A binder at this site had to cover an exposed, largely hydrophobic helix and its neighbouring loops while accommodating the charged side chains, mostly arginines, beside them. The site belongs to a histidine phosphatase family protein from Robiginitomaculum sp. All structures and binding outcomes here were predicted by a model, and none was measured experimentally.

Target sequence: MKAHQTTSKSGAKPGRLVLARHGKPALDRSKWISSKGYYHWWRAYEAGGLMQGSTAPETLREIAAASDVIICSTRRRAIETAYALVPEDQVTQFEVFVEAALPAPPLPLVRFLPSVWDTLSRVLWWLGMSRDEESKAQAETRAFAAVTELERQAQNGQNVLLCAHGWFNRMMRPVLQARNWDCVYDGRDRYWSYRIYEKKP

Starting minibinder, 87 residues: MAKLTPEERRRLFGTPFPPAEIVRDLPLPPELKRAMERHFEAAESGEDVDEAGEELFDIMMKYSEGGLSPEQARAARARLERLAEES

In silico complex, binder last:
Amino acid sequence: MKAHQTTSKSGAKPGRLVLARHGKPALDRSKWISSKGYYHWWRAYEAGGLMQGSTAPETLREIAAASDVIICSTRRRAIETAYALVPEDQVTQFEVFVEAALPAPPLPLVRFLPSVWDTLSRVLWWLGMSRDEESKAQAETRAFAAVTELERQAQNGQNVLLCAHGWFNRMMRPVLQARNWDCVYDGRDRYWSYRIYEKKP
Amino acid sequence: MAKLTPEERRRLFGTPFPPAEIVRDLPLPPELKRAMERHFEAAESGEDVDEAGEELFDIMMKYSEGGLSPEQARAARARLERLAEES
Repeated sequence: MKAHQTTSKSGAKPGRLVLARHGKPALDRSKWISSKGYYHWWRAYEAGGLMQGSTAPETLREIAAASDVIICSTRRRAIETAYALVPEDQVTQFEVFVEAALPAPPLPLVRFLPSVWDTLSRVLWWLGMSRDEESKAQAETRAFAAVTELERQAQNGQNVLLCAHGWFNRMMRPVLQARNWDCVYDGRDRYWSYRIYEKKP
Repeated sequence: MAKLTPEERRRLFGTPFPPAEIVRDLPLPPELKRAMERHFEAAESGEDVDEAGEELFDIMMKYSEGGLSPEQARAARARLERLAEES
């Protein structure tokens, strides 16, 4: 008997997908900074982990306990989010789930809070100002690849939890919808929030 | 790395430019401009920041499906480049 030759159930319903946003990063948002300051601030954000003492919400812990597959992006804040939910040896990292770029807008003589720079950067990036970073069009292509990976993980009825990022998780939603995934729970976009998707029959 | 004093920064970089002035004249949909302005206000006050951010994301995703015209995108970029030269 072939112990690992699966009798694949062609047409078997995939497991559910839960796409969670990482917990709160440990970075100061209170200072007015220049465009160059934002460039460095965003890179520190991308390299950084969660605020010390962060704890995952109970509902997300329950979801993690009920999940067969736990995956995350390769960003430290996403990895630490997954590690807050399950033992480290149960987590697989995928680069395809990293956050979309936030290039610093070219405004050298003004100062804004990081949140304001985030908004200006995202709008300009969306308008096509990628500044040597991943473009919107490239991120949209990556969203298709990311959904394909989620579907692979959900094969054989496996329930999947992804720990990743706010904007890129939202970029995957129209792709999921086009592939007949229904968003059955929408926890919006705050830290530790999640959305649950189920494949339509 | 040498730090600039606050007075040196004001002399070199000026006072903070209100972010609402940056978006006012951009050729973007009015709904998007209002959402950006609400997010800027929330960021400065520290109140309702998450709600304003979620509203902005929803509006941007709505226009992402229809897209901004290339003309609107070029005009917005040109405006920001001019502001960068003036600031």

Each trial was compared with the baseline, the best design up to that point. All changes were in the binder, and residues numbered above 100 belong to the target.

## Trial 1: L12D+A84K

L12D+A84K was inferior by the score, and the starting design was retained. A84, in helix 5, had rested against target L107, whereas lysine found no steady partner. D12, in helix 1, only grazed target R111, and binder S64 lost contact with W126. A charge beside L107 may have been unfavourable, although neither change was tested alone.

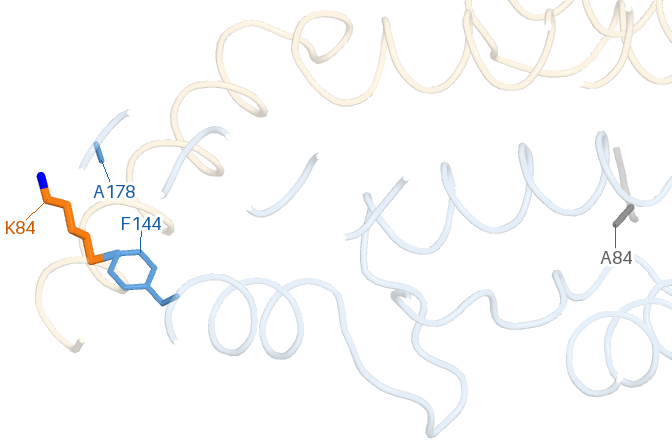
A84K near target F144 and A178, with the old binder laid onto the new pose, the old side chain gray, the new one orange and target residues blue. Dashes in these pictures mark polar contacts in a single prediction; the description keeps to bonds found in a majority of the models.

## Trial 2: M61L

M61L made the design less likely to bind, by the model, and was dropped. Both side chains reached from helix 4 to target W167 and R170, but elsewhere binder L68 lost contact with L127. Branched leucine may have fitted less well than flexible methionine, though the local contacts did not explain the difference.

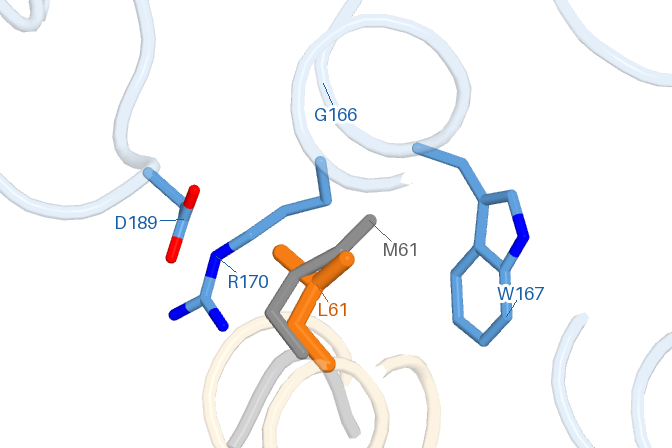
M61L near target W167, R170 and D189, with the old binder laid onto the new pose.

## Trial 3: D58Q+S87D

By the score, D58Q+S87D was far inferior, and it was discarded. D58, in helix 4, had formed a salt bridge with target R170, and terminal S87 had touched L109. The variant could not be placed reliably. Losing the charge pair or putting an acid beside a leucine could each have been responsible.

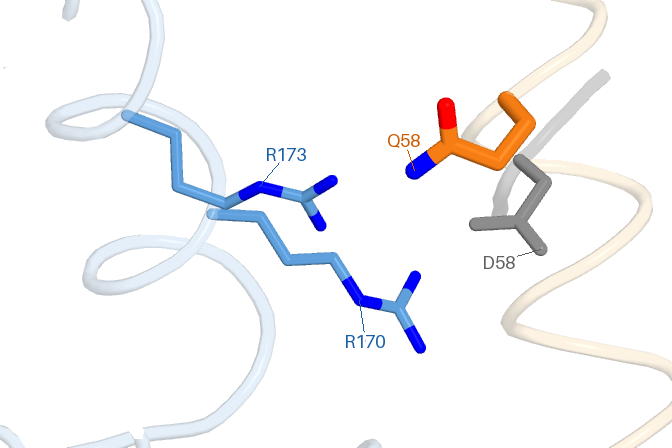
D58Q with target R170 and R173.

## Trial 4: F40M+E54R

F40M+E54R was far less likely to bind, by the model, leaving the baseline in place. F40, in helix 3, had covered target V116, T119 and L120. E54, in helix 4, had paired with R188 and hydrogen-bonded to the D189 backbone. No dependable pose emerged. Arginine plausibly repelled the nearby target arginines, but losing the aromatic ring may also have mattered.

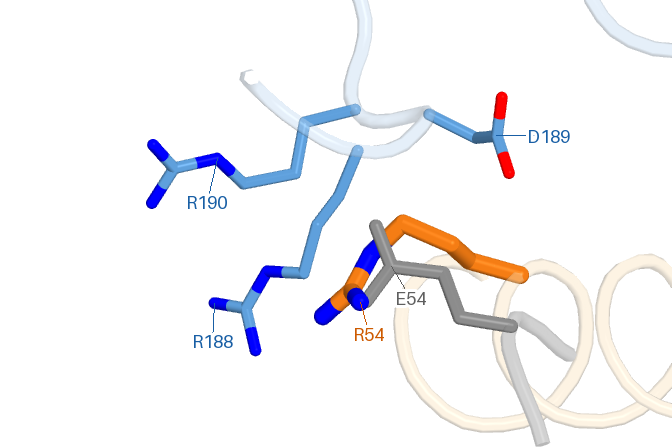
E54R with target R188, D189 and R190.

## Trial 5: H39F+S87I

H39F+S87I was superior by the score and became the baseline. H39, in helix 3, had touched target S115 and hydrogen-bonded to T119; phenylalanine instead lay against V116 and T119. Terminal I87 only brushed L109. Binder A43 gained contact with V116, and F57 with T119 and R122, while P19 and I22 left F112 and P19 also left V116. Nonpolar packing may have outweighed the lost hydrogen bond, but the gain could not be assigned to either change.

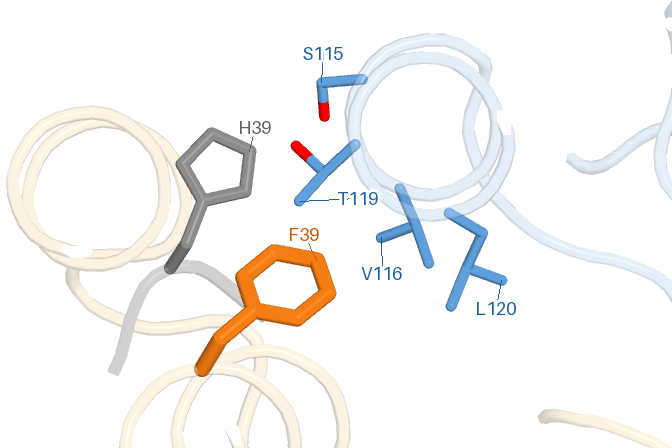
H39F with target S115, V116, T119 and L120.

## Trial 6: F57L+M60I

F57L+M60I, both in helix 4, proved inferior to the new baseline by the score and was not kept. L57 preserved the contacts with target T119, R122 and W167. I60 still met V123, W126 and W167 but no longer reached R122, suggesting that methionine's length was useful. Elsewhere, binder D50 gained a hydrogen bond to S115, and binder F13 parted from target W32.

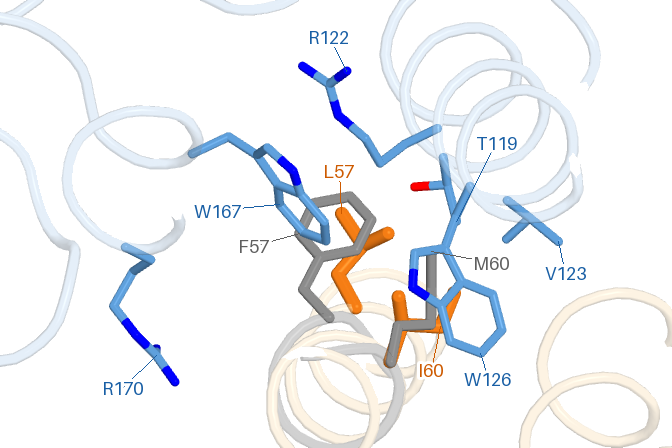
F57L+M60I with target T119, R122, V123, W126 and W167.

## Trial 7: M60E+L68Y

The model rated M60E+L68Y much less likely to bind, so the baseline stood. M60 had sat among target R122, V123, W126 and W167, and loop residue L68 against W126. The variant's placement was uncertain. Burying a carboxylate among mostly nonpolar groups was probably costly, and the bulkier tyrosine may have added strain.

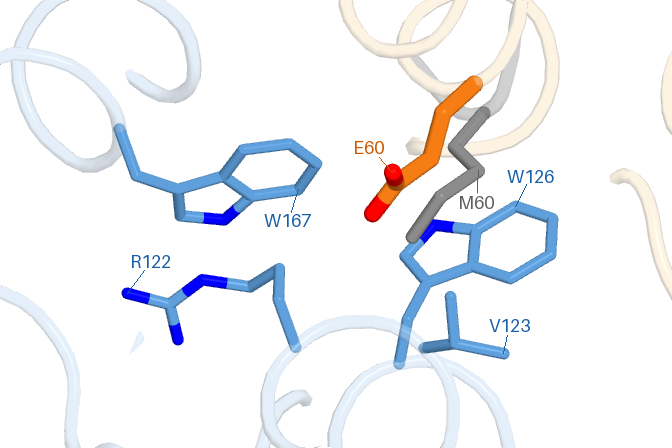
M60E among target R122, V123, W126 and W167, with the variant laid onto the earlier design's pose.

## Trial 8: E51D+L80N

E51D+L80N was far inferior by the score and was set aside. In helix 4, D51 formed a salt bridge with target R190, where E51 had lacked a steady partner. In helix 5, however, N80 lost the leucine's contact with L124. The binder shifted, bringing M36 against V123 but separating L68 from W126, and A73 and A76 from L127. The added charge pair apparently could not offset the lost hydrophobic packing.

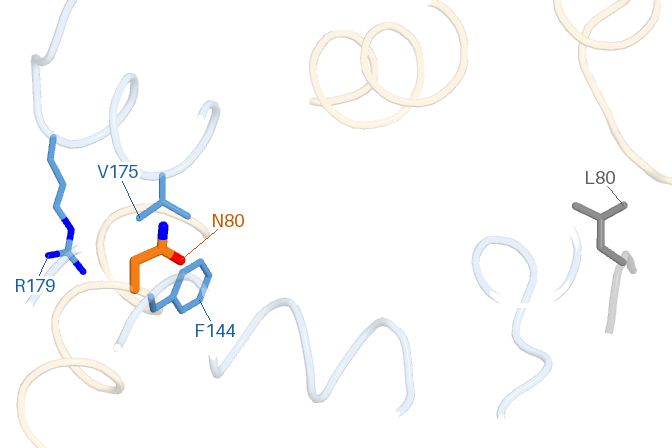
L80N near target F144, V175 and R179, with the old binder laid onto the new pose.

## Trial 9: A76V+E81R

With A76V+E81R, both in helix 5, binding became far less likely by the model, and neither change was retained. A76 had lain against target L127, and E81 had skimmed M129. Valine may have crowded a close fit or destabilized the helix, but without a trustworthy pose the cause remained unresolved.

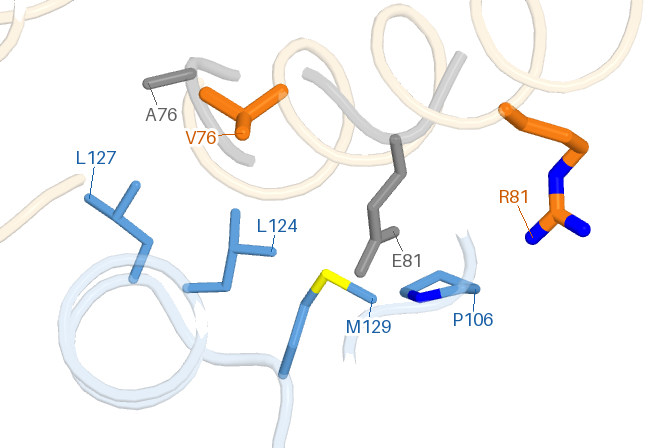
A76V+E81R with target P106, L124, L127 and M129.

## Trial 10: F40K+F57L

F40K+F57L was greatly inferior by the score and was dropped. F40 had contacted target L120, whereas K40 had no steady partner; L57 again kept T119, R122 and W167. In a shifted pose, binder V49 and D50 met S115, and S64 replaced Y63 against W126. A charge facing the hydrophobic helix was a plausible cause, though not an isolated one.

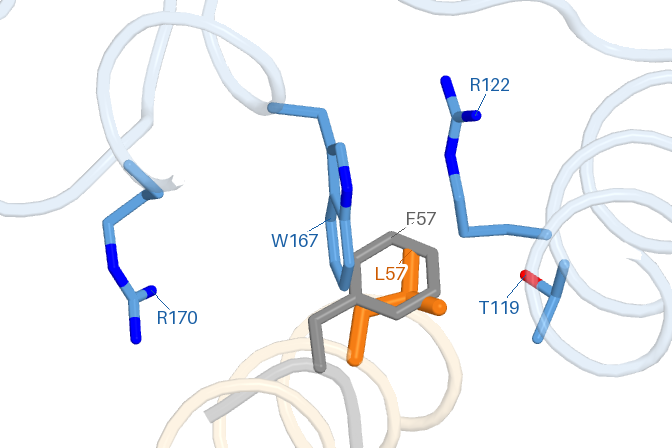
F57L with target T119, R122, W167 and R170.

## Trial 11: F13W+M60Y

By the model, F13W+M60Y was far less likely to bind, and the baseline held. F13, in helix 1, had touched target W32 and F112 and shared a backbone hydrogen bond with R111. M60 had occupied the patch around W126 and W167. The variant had no reliable pose, and either larger ring may have exceeded the available space.

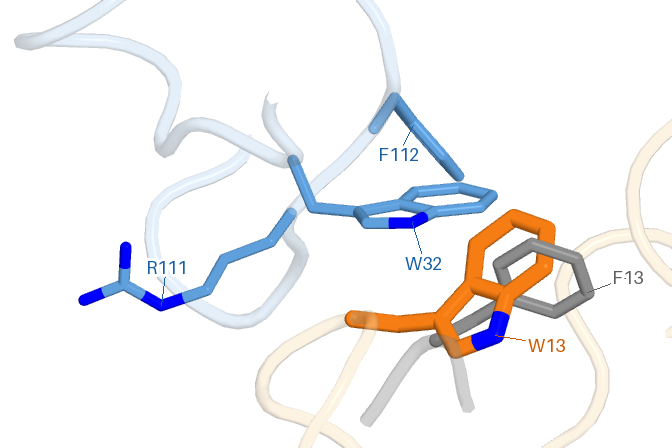
F13W with target W32, R111 and F112.

## Trial 12: M36Y+M60Q

M36Y+M60Q came out far inferior by the score and was discarded. M36, in helix 3, had made only light contact with target V123, which M60 also touched. The model could not settle on a pose. Glutamine has roughly methionine's reach, so its polarity may have been the problem, as may the bulk of Y36.

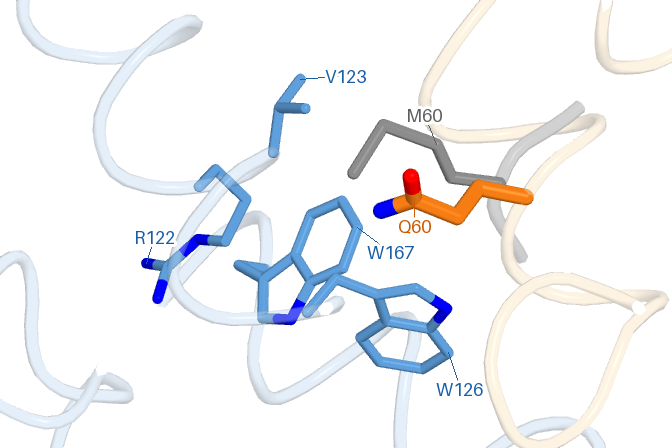
M60Q with target R122, V123, W126 and W167.

## Trial 13: R77Q

R77Q alone left the design much less likely to bind, by the model, and was not adopted. From helix 5, R77 had hydrogen-bonded to the backbone of target L127 and G128 and lain along both residues and M129. The variant could not be positioned with confidence. Arginine suits the exposed carbonyls at the end of a helix, and shorter, neutral glutamine probably could not replace it there.

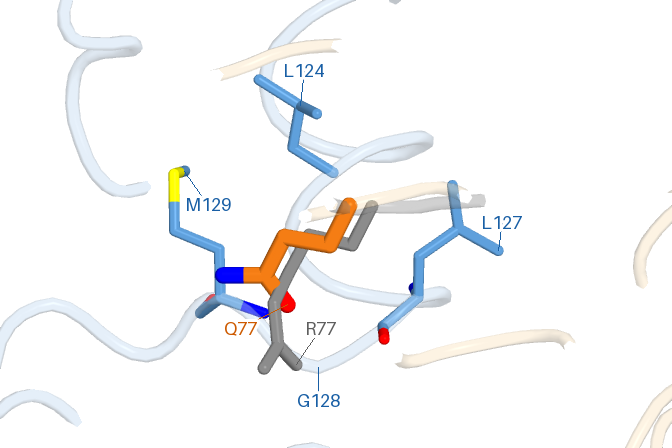
R77Q with target L124, L127, G128 and M129.

## Trial 14: L28N+R77H

L28N+R77H was far inferior by the score, and the baseline was unchanged. Loop residue L28 had only grazed target L127, whereas R77 had engaged its backbone. No credible pose resulted. Histidine's short reach offered an explanation consistent with trial 13, though the polar N28 may have contributed.

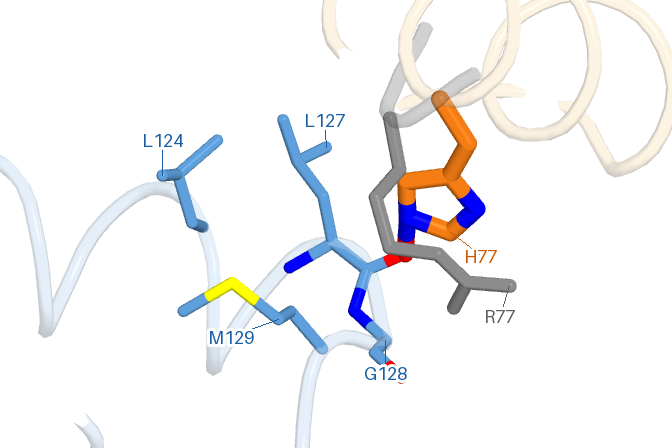
R77H with target L124, L127, G128 and M129.

## Trial 15: F57V+R77A

The model found F57V+R77A far less likely to bind, and the pair was dropped. F57 had contacted target T119, R122 and W167, but the variant's contacts could not be established. Alanine cannot make the arginine's side-chain hydrogen bonds, and since replacing R77 alone had been so damaging, this trial said little about position 57.

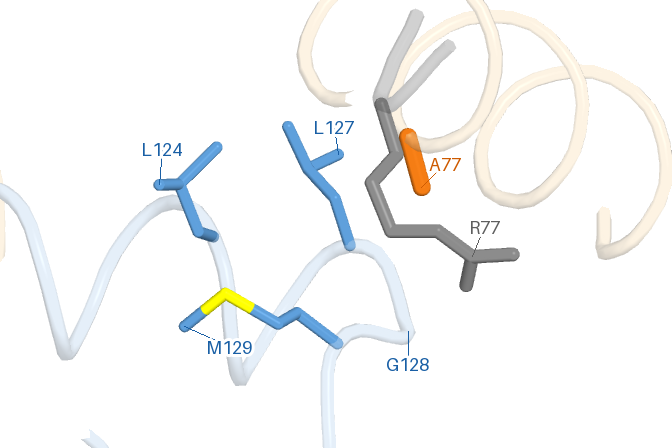
R77A with target L124, L127, G128 and M129.

## Trial 16: L80F

L80F was superior by the score and joined H39F+S87I in the baseline. Leucine had contacted only target L124, whereas phenylalanine also reached P106, L107 and M129. The ring appeared to fill a hydrophobic space between the target's helix and loops, consistent with the poor result for the pair containing L80N. Binder P19 and I22 recovered their contacts lost in trial 5, while F39 and A43 left V116 and F57 left T119.

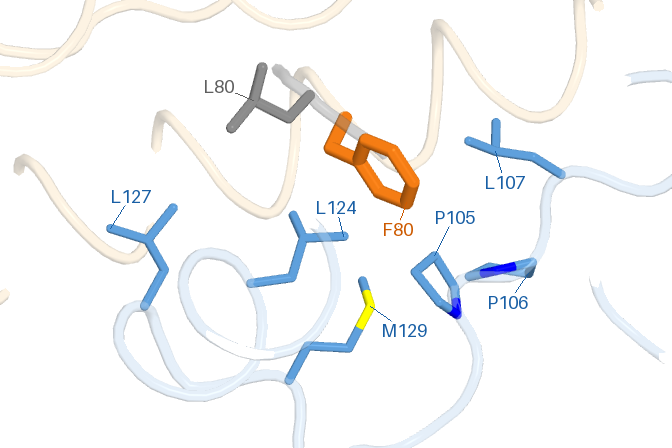
L80F with target P106, L107, L124 and M129.

## Trial 17: F17I+F57A

F17I+F57A was more likely to bind, by the model, and both changes were carried forward. Loop residue F17 had rested on target V110, while I17 just brushed F112. In this baseline F57 had contacted W167 and R170, and alanine kept only R170. Binder D48 gained a salt bridge to R190 as E54 lost one. The reduced packing did not readily explain the gain, although smaller side chains may have let the binder settle more comfortably.

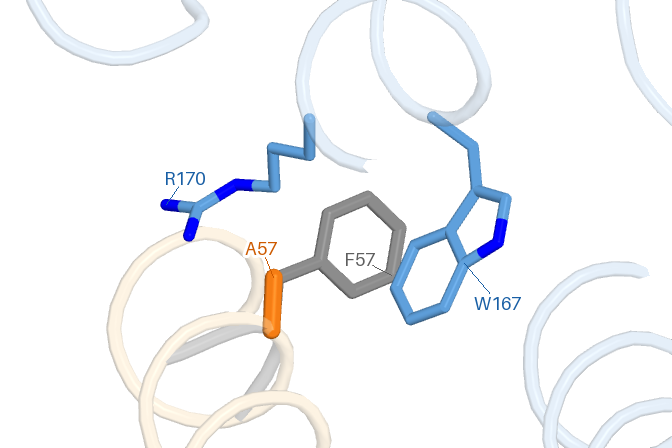
F57A with target W167 and R170.

## Trial 18: R10E

R10E was about level with the baseline by the score and was not kept. Neither arginine nor glutamate at this helix 1 position made steady contact with the target, which probably explained why reversing the charge mattered so little.

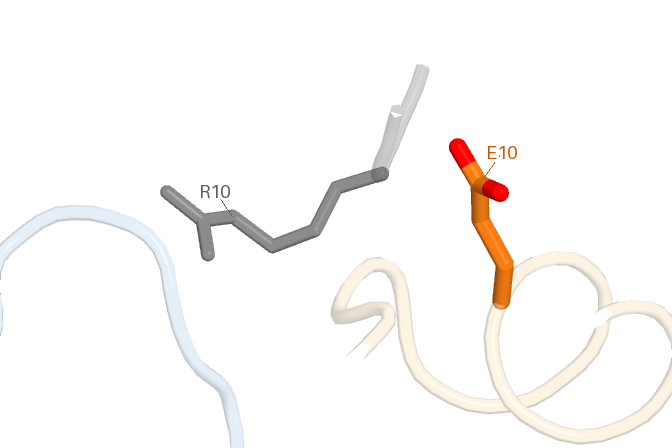
R10E, with the old binder laid onto the new pose and no target residue close enough to draw.

## The final design

The best design came from trial 17 and carried F17I+H39F+F57A+L80F+S87I. It was far superior to the starting design by the score, and its interface was predicted with confidence.

Final sequence: MAKLTPEERRRLFGTPIPPAEIVRDLPLPPELKRAMERFFEAAESGEDVDEAGEELADIMMKYSEGGLSPEQARAARARFERLAEEI

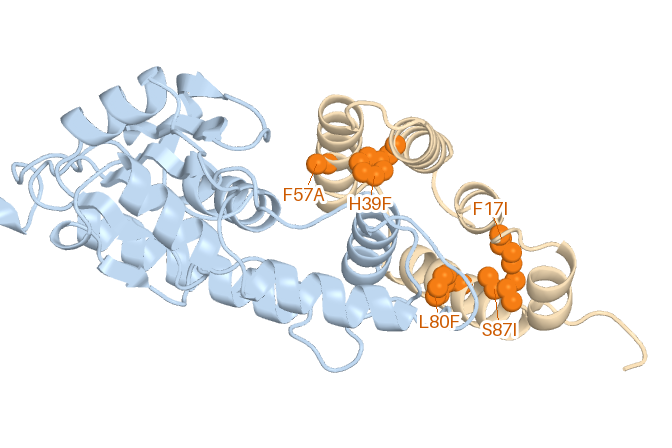
The final complex, with the target pale blue, the binder pale orange and side chains that differ from the start as orange spheres.

The predictions favoured hydrophobic coverage of the target helix from S115 to L127, with polar anchors at its edges. Single changes gave the clearest evidence: phenylalanine over leucine at binder position 80, arginine at 77 for the target backbone near L127, and methionine over leucine at 61. Paired changes suggested phenylalanines at 39 and 40 near T119, and a flexible, nonpolar methionine at 60 against W126 and W167. Position 57 did not require a ring. Acids at 48, 50, 54 and 58 complemented target R170, R188 and R190.

The predictions disfavoured designs that replaced R77 and, on the weaker evidence of paired changes, those with polar or charged side chains at 40, 60 or 80, or without the acid at 54 or 58.